Biochemist: The site on this bacterial ferritin-like domain-containing protein mixes greasy helical surfaces with charged side chains. How can a minibinder cover the hydrocarbon without stranding those charges away from water?

The target sequence is: MLVDTLRQIQREEHQHMAVLRKATETLGGDPTAMTPWADVAAVKSQGVMQVLTDPRTTTSQCLSAILTLELEDNDAWAMLIELTRKAGHPMIAGDFEQALREEEEHLSAIRTILKENLLAQVD

The starting binder is: MSSLERAIRRALASVLFSLFIISVLKEIEEASSQSPEALEEVRRRYRDYNGIPSKKFFRRLLKEYEEYEEEEE

Predicted structure:
């Protein structure tokens, strides 16, 4: 269940990364360039990794940490879509909207599993 | 850099590291279903992750996207 959900999220995130890489290249940018946003993401990922690798953490605590990354993904896509529309590119915004719908499903799936795990552990 | 480009770069960074972390959690869950020893081995492997990306680490993550002749000429 959880592993299958994570595998599906991996496949979709890989596709989303490809969309964003191509968009960066279309604007003439280098997708491998280090930016302040890449630094922010890296620092946040360090904290999440410490949660995942701590032998005292539970699956629920790991899912709670992952949820923060899914929330960030959702906001980043939503803001991207708004800016793309304001820039006058509604067709391109449509492509990003599909990715946002998939990211919303990622968030919902993680929240559902976390809720189920928390409820199963209540005494 | 335009506001649009900034938004694209924010999203790219977020997705890239989410993909990495999701992949690690998947390894952890798979190992947990095998044995406590397998779980500890995976956790030990990633415990030294320092979190500060180099260009090499960032490029490695992006390279994993280019599997199996996906390049179009």
């Amino acid at each position: 269940m959880l592993v299958d959900t994570l595998r599906q999220i991996q496949r979709e995130e890989h596709q989303h990364m490809a969309v964003l890489r191509k968009a960066t290249e279309t604007l003439g940018g280098d997708p491998t360039a280090m930016t302040p946003w890449a630094d922010v993401a890296a620092v946040k990922s360090q904290g999440v990794m410490q949660v995942l690798t701590d032998p005292r953490t539970t699956t629920s605590q790991c899912l709670s940490a992952i949820l923060t990354l899914e929330l960030e993904d959702n906001d980043a896509w939503a803001m991207l879509i708004e800016l793309t529309r304001k820039a006058g590119h509604p067709m391109i915004a449509g492509d990003f909207e599909q990715a946002l719908r998939e990211e919303e499903e990622h968030l919902s799936a993680i929240r559902t599993i976390l809720k189920e795990n928390l409820l199963a552990q209540v005494d | 850099m335009s506001s649009l480009e900034r938004a694209i770069r924010r999203a790219l960074a977020s997705v890239l590291f989410s993909l990495f972390i999701i992949s690690v959690l998947k390894e952890i869950e798979e190992a947990s279903s095998q044995s406590p020893e397998a779980l500890e081995e995976v956790r030990r492997r990633y415990r030294d992750y320092n979190g500060i990306p180099s260009k090499k680490f960032f490029r490695r993550l992006l390279k994993e996207y280019e599997e199996y002749e996906e390049e179009e000429e």

Structural biologist: We can explore that by mutating the binder and comparing each variant with the best design so far. Every structure and outcome here is predicted, and none is measured.

Biochemist: What happens with R10L and R43Q?

Structural biologist: Binder Arg10 forms salt bridges with target Glu72 and Asp75, while Arg43 hydrogen-bonds to target Leu52 and Thr57. The ranking hardly moves, so the starting design stays. Leu10 retains contact with target Trp37 and Ala76, and Gln43 bonds to the target backbone at Leu52 and Asp54, perhaps offsetting the lost interactions.

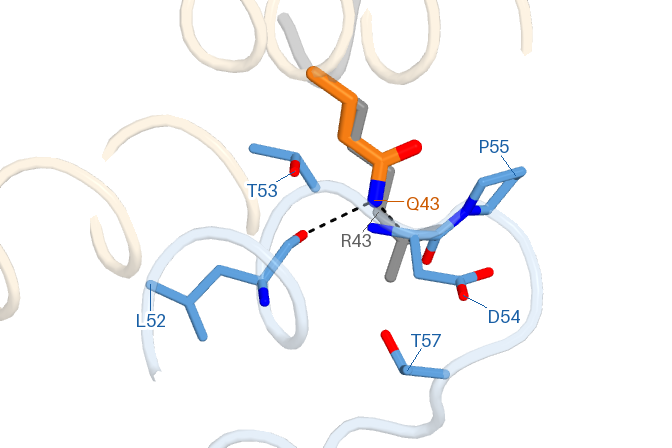
R43Q beside target Leu52, Asp54 and Thr57, with the old side chain gray, the new one orange and target residues blue. Dashes in these pictures mark polar contacts in a single prediction; the description keeps to bonds found in a majority of the models.

Biochemist: And V15Y with S18H?

Structural biologist: Binder Val15 sits against target His16, Leu20 and Trp77, and Ser18 hydrogen-bonds to target Asp73. The pair ranks lower and is dropped. Tyr15 adds hydrogen bonds to target His16 and Glu103, and His18 to target Glu70, but the rings may be too bulky for this face of the first helix.

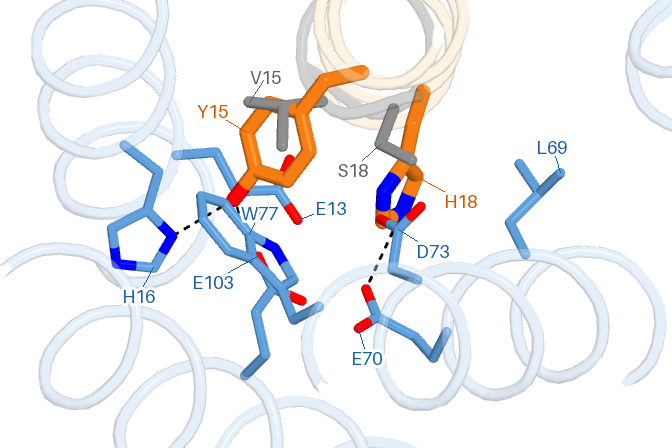
V15Y and S18H among target His16, Glu70, Asp73 and Glu103.

Biochemist: What about L19Q and E40I?

Structural biologist: Binder Leu19 touches target Gln10, Glu13, His14 and Met17; Glu40, in the second helix, has no steady partner. The step is predicted to be harmless but is not kept. Gln19 hydrogen-bonds to target Glu13 and His14 while losing Gln10, plausibly an even trade, and Ile40 makes no lasting contact.

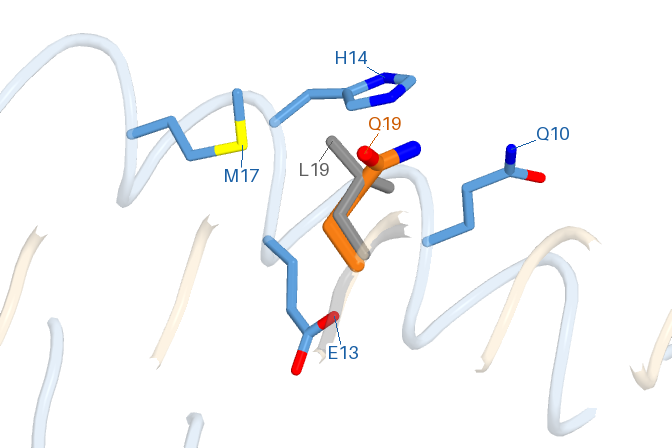
L19Q with target Gln10, Glu13, His14 and Met17.

Biochemist: How do L12I and E64R fare?

Structural biologist: Binder Leu12 rests against target Leu20 and Pro31, and Glu64, in the third helix, grazes target His14. The modelled interface improves, and both mutations carry forward. Ile12 keeps only target Leu20, Arg64 has no steady contact, and binder Ser18 gains hydrogen bonds to target Glu13 and Glu70. The helix may settle differently, but the local contacts don't explain the gain.

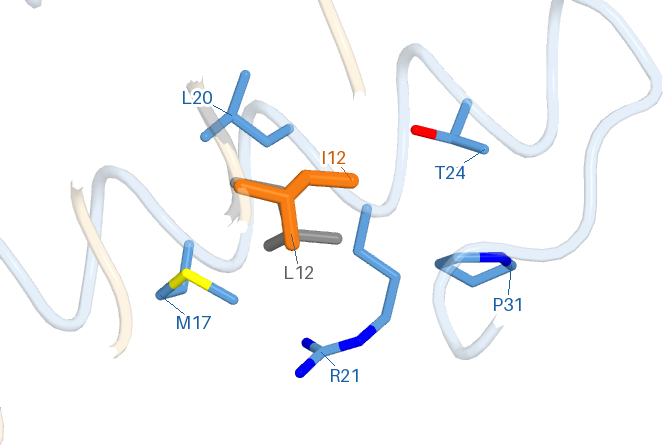
L12I near target Leu20 and Pro31.

Biochemist: On that background, what do R9S and S18T do?

Structural biologist: Binder Arg9 bonds to the backbone of target Asp30 and touches Thr35; Ser18 bonds to target Glu13, Glu70 and Asp73. This comes out behind in the prediction and is discarded. Ser9 bonds to target Thr35, while Thr18 keeps only target Asp73. Its extra methyl may disturb the polar network, though either mutation could be responsible.

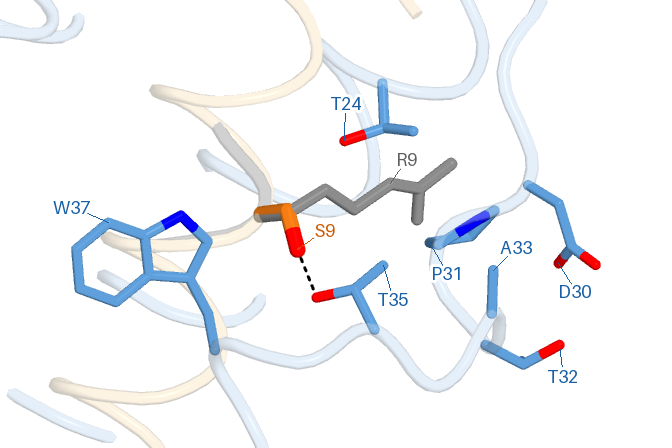
R9S beside target Asp30 and Thr35.

Biochemist: What of A13E with R43V?

Structural biologist: Binder Ala13 touches target Trp37, and Arg43 bonds to the backbone of target Leu52. The variant ranks lower, so neither stays. Glu13 finds hydrogen bonds to target Thr35 and Ala38, while Val43 merely touches target Thr53. Burying a carboxylate may be costly, as may losing the arginine's bond.

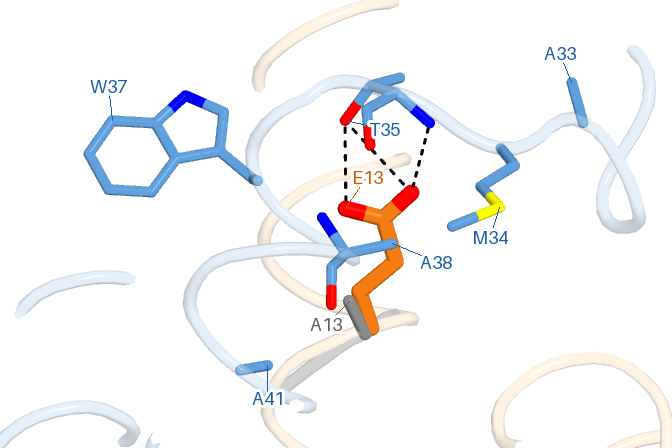
A13E near target Thr35, Trp37 and Ala38.

Biochemist: And Y49D with L62F?

Structural biologist: Binder Tyr49, in the second helix, lies against target Met49 and bonds through its backbone to Gln46. Binder Leu62, in the third, touches target Thr32. The modelled interface deteriorates sharply, and the pair is dropped. Phe62 additionally reaches target Arg21, but Asp49 has no steady contact. Replacing aromatic cover for a methionine with a charge is a plausible cause.

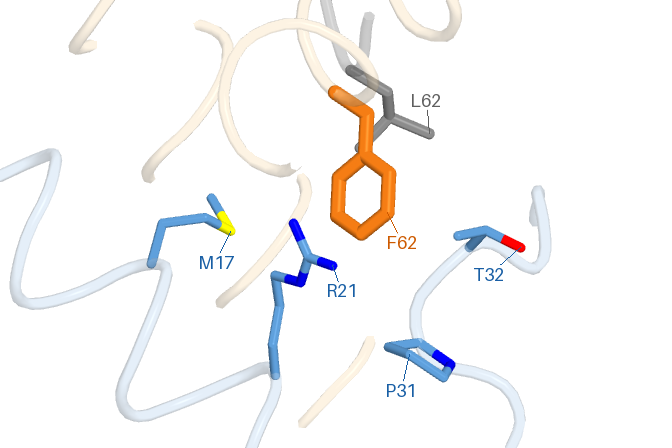
L62F with target Arg21 and Thr32.

Biochemist: What happens with the lysines of S14K and S18K?

Structural biologist: Both binder serines hydrogen-bond to target Asp73, and Ser18 also to target Glu13 and Glu70. The step is predicted to be harmful, so the serines stay. Lys14 forms salt bridges with target Glu72 and Asp73, and Lys18 with target Glu13, Glu70, Asp73 and Glu103. Pairing charges probably fails to repay the cost of squeezing in long side chains and stripping their water.

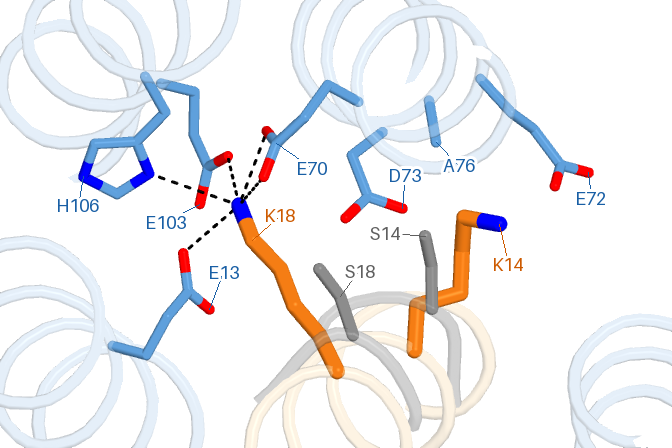
S14K and S18K among target Glu13, Glu70, Glu72, Asp73 and Glu103.

Biochemist: How about F17G and I22V?

Structural biologist: Binder Phe17 covers target Ala41, Ala42 and Ser45; Ile22 meets target Leu6, Ile9, Gln10 and Ile66. The pair ranks lower and is set aside. Gly17 only skims the surface, and Val22 keeps just target Leu6 and Ile9. Both remove nonpolar bulk, and glycine may also loosen the helix.

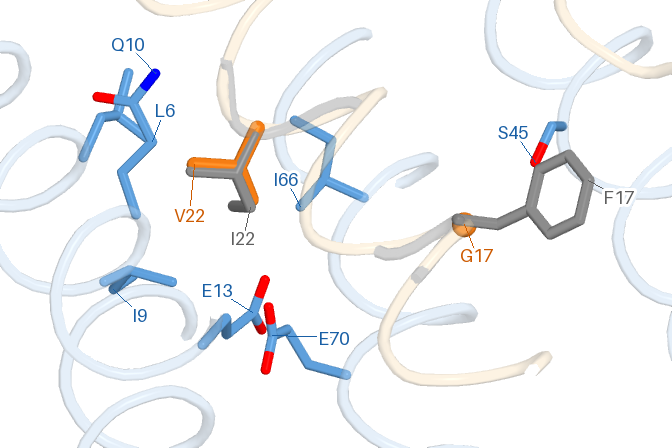
F17G and I22V with target Leu6, Ile9, Ser45 and Ile66.

Biochemist: What do L19F and N50A give?

Structural biologist: Binder Leu19 contacts target Gln10, Glu13 and His14, while Asn50 brushes target Gln46, Met49 and Gln50. This comes out ahead in the prediction and becomes the best design so far. Phe19 keeps the same neighbours, and Ala50 settles against target Met49 and Gln50. The ring may cover its patch better, or alanine may suit the second helix; their effects can't be separated.

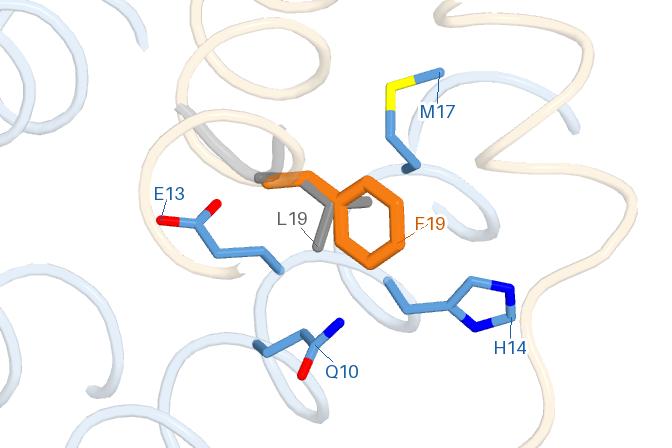
L19F against target Gln10, Glu13 and His14.

Biochemist: And I8F with Y49F?

Structural biologist: Binder Ile8 touches target Leu80, and Tyr49 touches target Met49. The modelled interface deteriorates, so neither is adopted. Phe8 extends to target Ala23, Thr24, Leu27 and Phe96, but Phe49 scarcely reaches Met49. The new ring may crowd its pocket, or the tyrosine hydroxyl may matter in a way the contacts don't show.

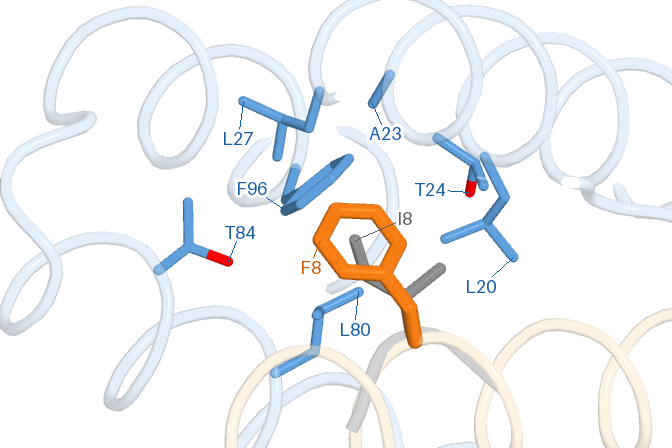
I8F among target Ala23, Leu27, Leu80 and Phe96.

Biochemist: What about R9S paired with E69Q?

Structural biologist: Binder Arg9 still bonds to the backbone of target Asp30, and Glu69, in the tail, has no steady partner. The prediction is about level, and neither is kept. Ser9 touches only target Thr35, and Gln69 stays free, suggesting that the arginine's bond is dispensable.

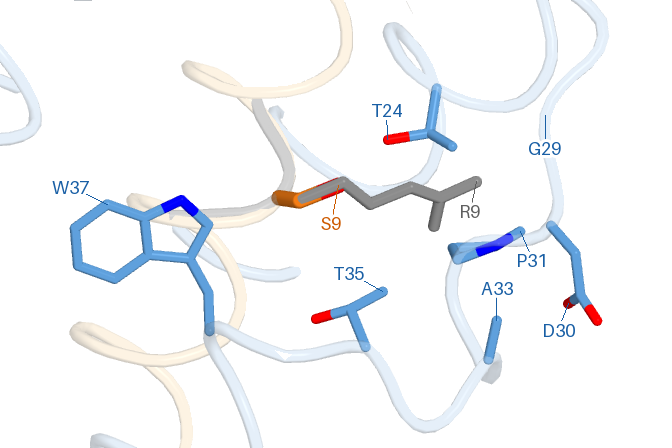
R9S near target Asp30, Pro31 and Thr35.

Biochemist: And R9S with V15T?

Structural biologist: Binder Arg9 has that same bond, and Val15 nestles among target Glu13, His16, Met17, Leu20 and Trp77. The rank is essentially unchanged, so the best design so far stands. Ser9 touches target Thr35 and Trp37. Thr15 loses target Leu20 but hydrogen-bonds to Asp73 and Trp77, so a valine-sized polar group seems tolerable when it finds partners.

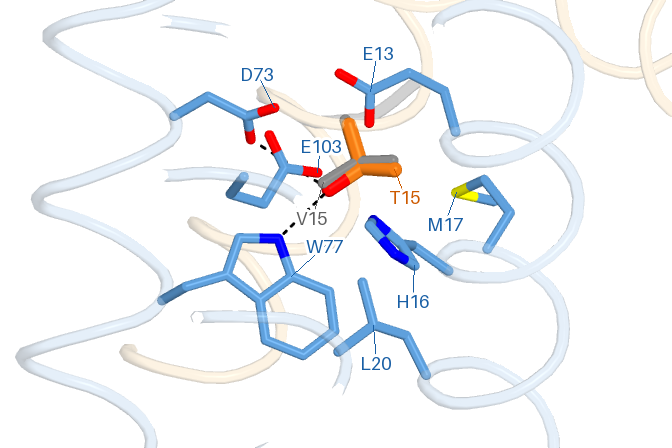
V15T with target Leu20, Asp73 and Trp77.

Biochemist: What if R9S accompanies Y65W?

Structural biologist: Binder Arg9 starts as before, and Tyr65, in the third helix, lies along target His14, Met17 and Arg21, bonding to the Ala18 backbone. This is another near tie, not carried forward. Ser9 again meets target Thr35 and Trp37, while Trp65 covers much the same patch and bonds to the backbone of target His14. Either ring seems adequate. These level results with R9S also point to S18T as the earlier problem, though the background differs.

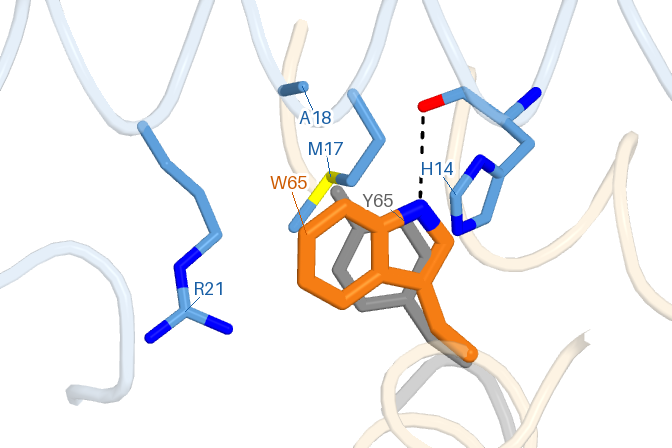
Y65W along target His14, Met17, Ala18 and Arg21.

Biochemist: How do R43K and I52V compare?

Structural biologist: Binder Arg43 bonds to the target backbone at Leu52, Asp54 and Thr57; binder Ile52, in a loop, bonds through its backbone to target Gln46. The step is predicted to be neutral and is not retained. Lys43 still bonds to those residues, and Val52 keeps the backbone bond, which probably explains the tie.

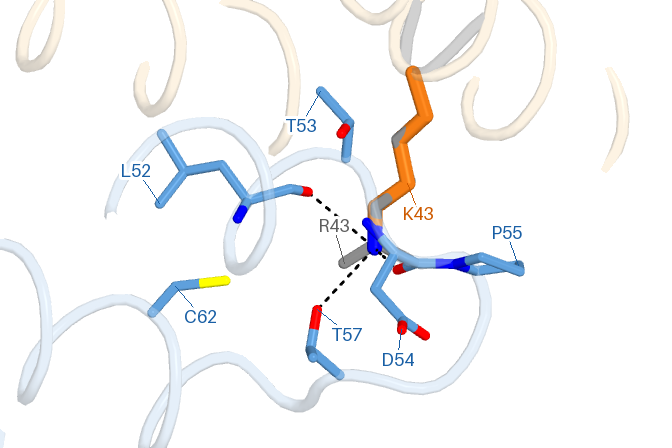
R43K beside target Leu52, Asp54 and Thr57.

Biochemist: What happens with F20W and E30P?

Structural biologist: Binder Phe20 touches target Met49, while Glu30 touches target Val3 and forms a salt bridge with Arg7. The variant comes out far behind in the prediction and is dropped. Trp20 still meets target Met49, and Pro30 keeps target Val3 but loses the salt bridge. Proline, lacking a backbone NH, may also disrupt the first helix, though tryptophan's bulk could contribute.

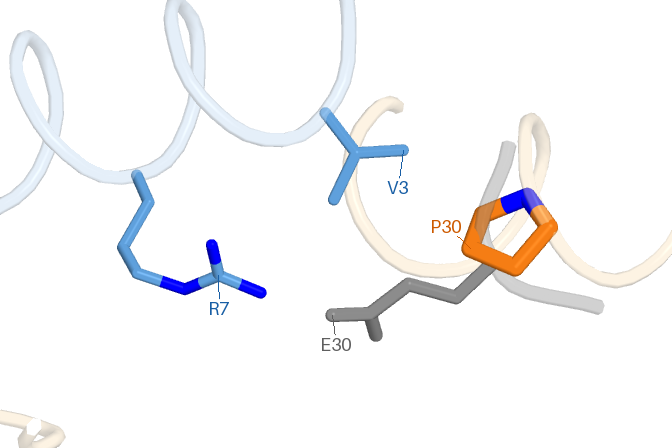
E30P near target Val3 and Arg7.

Biochemist: Which design is best overall?

Structural biologist: The one carrying L12I, L19F, N50A and E64R. It ranks far higher than the start, and its interface is predicted with confidence.

Its sequence is: MSSLERAIRRAIASVLFSFFIISVLKEIEEASSQSPEALEEVRRRYRDYAGIPSKKFFRRLLKRYEEYEEEEE

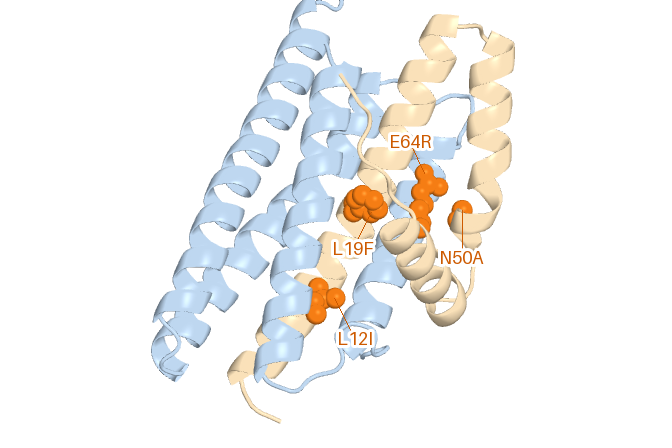
The final complex, with the target pale blue, the binder pale orange and the side chains that differ from the start as orange spheres.

Biochemist: So what does this target want from a binder?

Structural biologist: The predictions favor a long first helix that carries most of the interface. Binder Ile8, Ile12, Phe17, Ile21, Ile22 and Leu25 supply nonpolar contact, and Phe19 lies against target Gln10, Glu13 and His14. Facing the acidic cluster around target Asp73, small residues are preferred: serines at binder positions 14 and 18, and something valine-sized at 15.

On the supporting helices, they favor binder Tyr49 and Ala50 over target Met49, a hydrogen-bond donor at binder position 43, and an aromatic ring at 65. Binder Glu30 pairs with target Arg7 at the edge.

Because mutations come in pairs, individual blame remains an inference. Still, the predictions argue against bulky residues in the acidic cluster, even when they add salt bridges, against carboxylates at binder positions 13 and 49, and against glycine or proline in the main helix.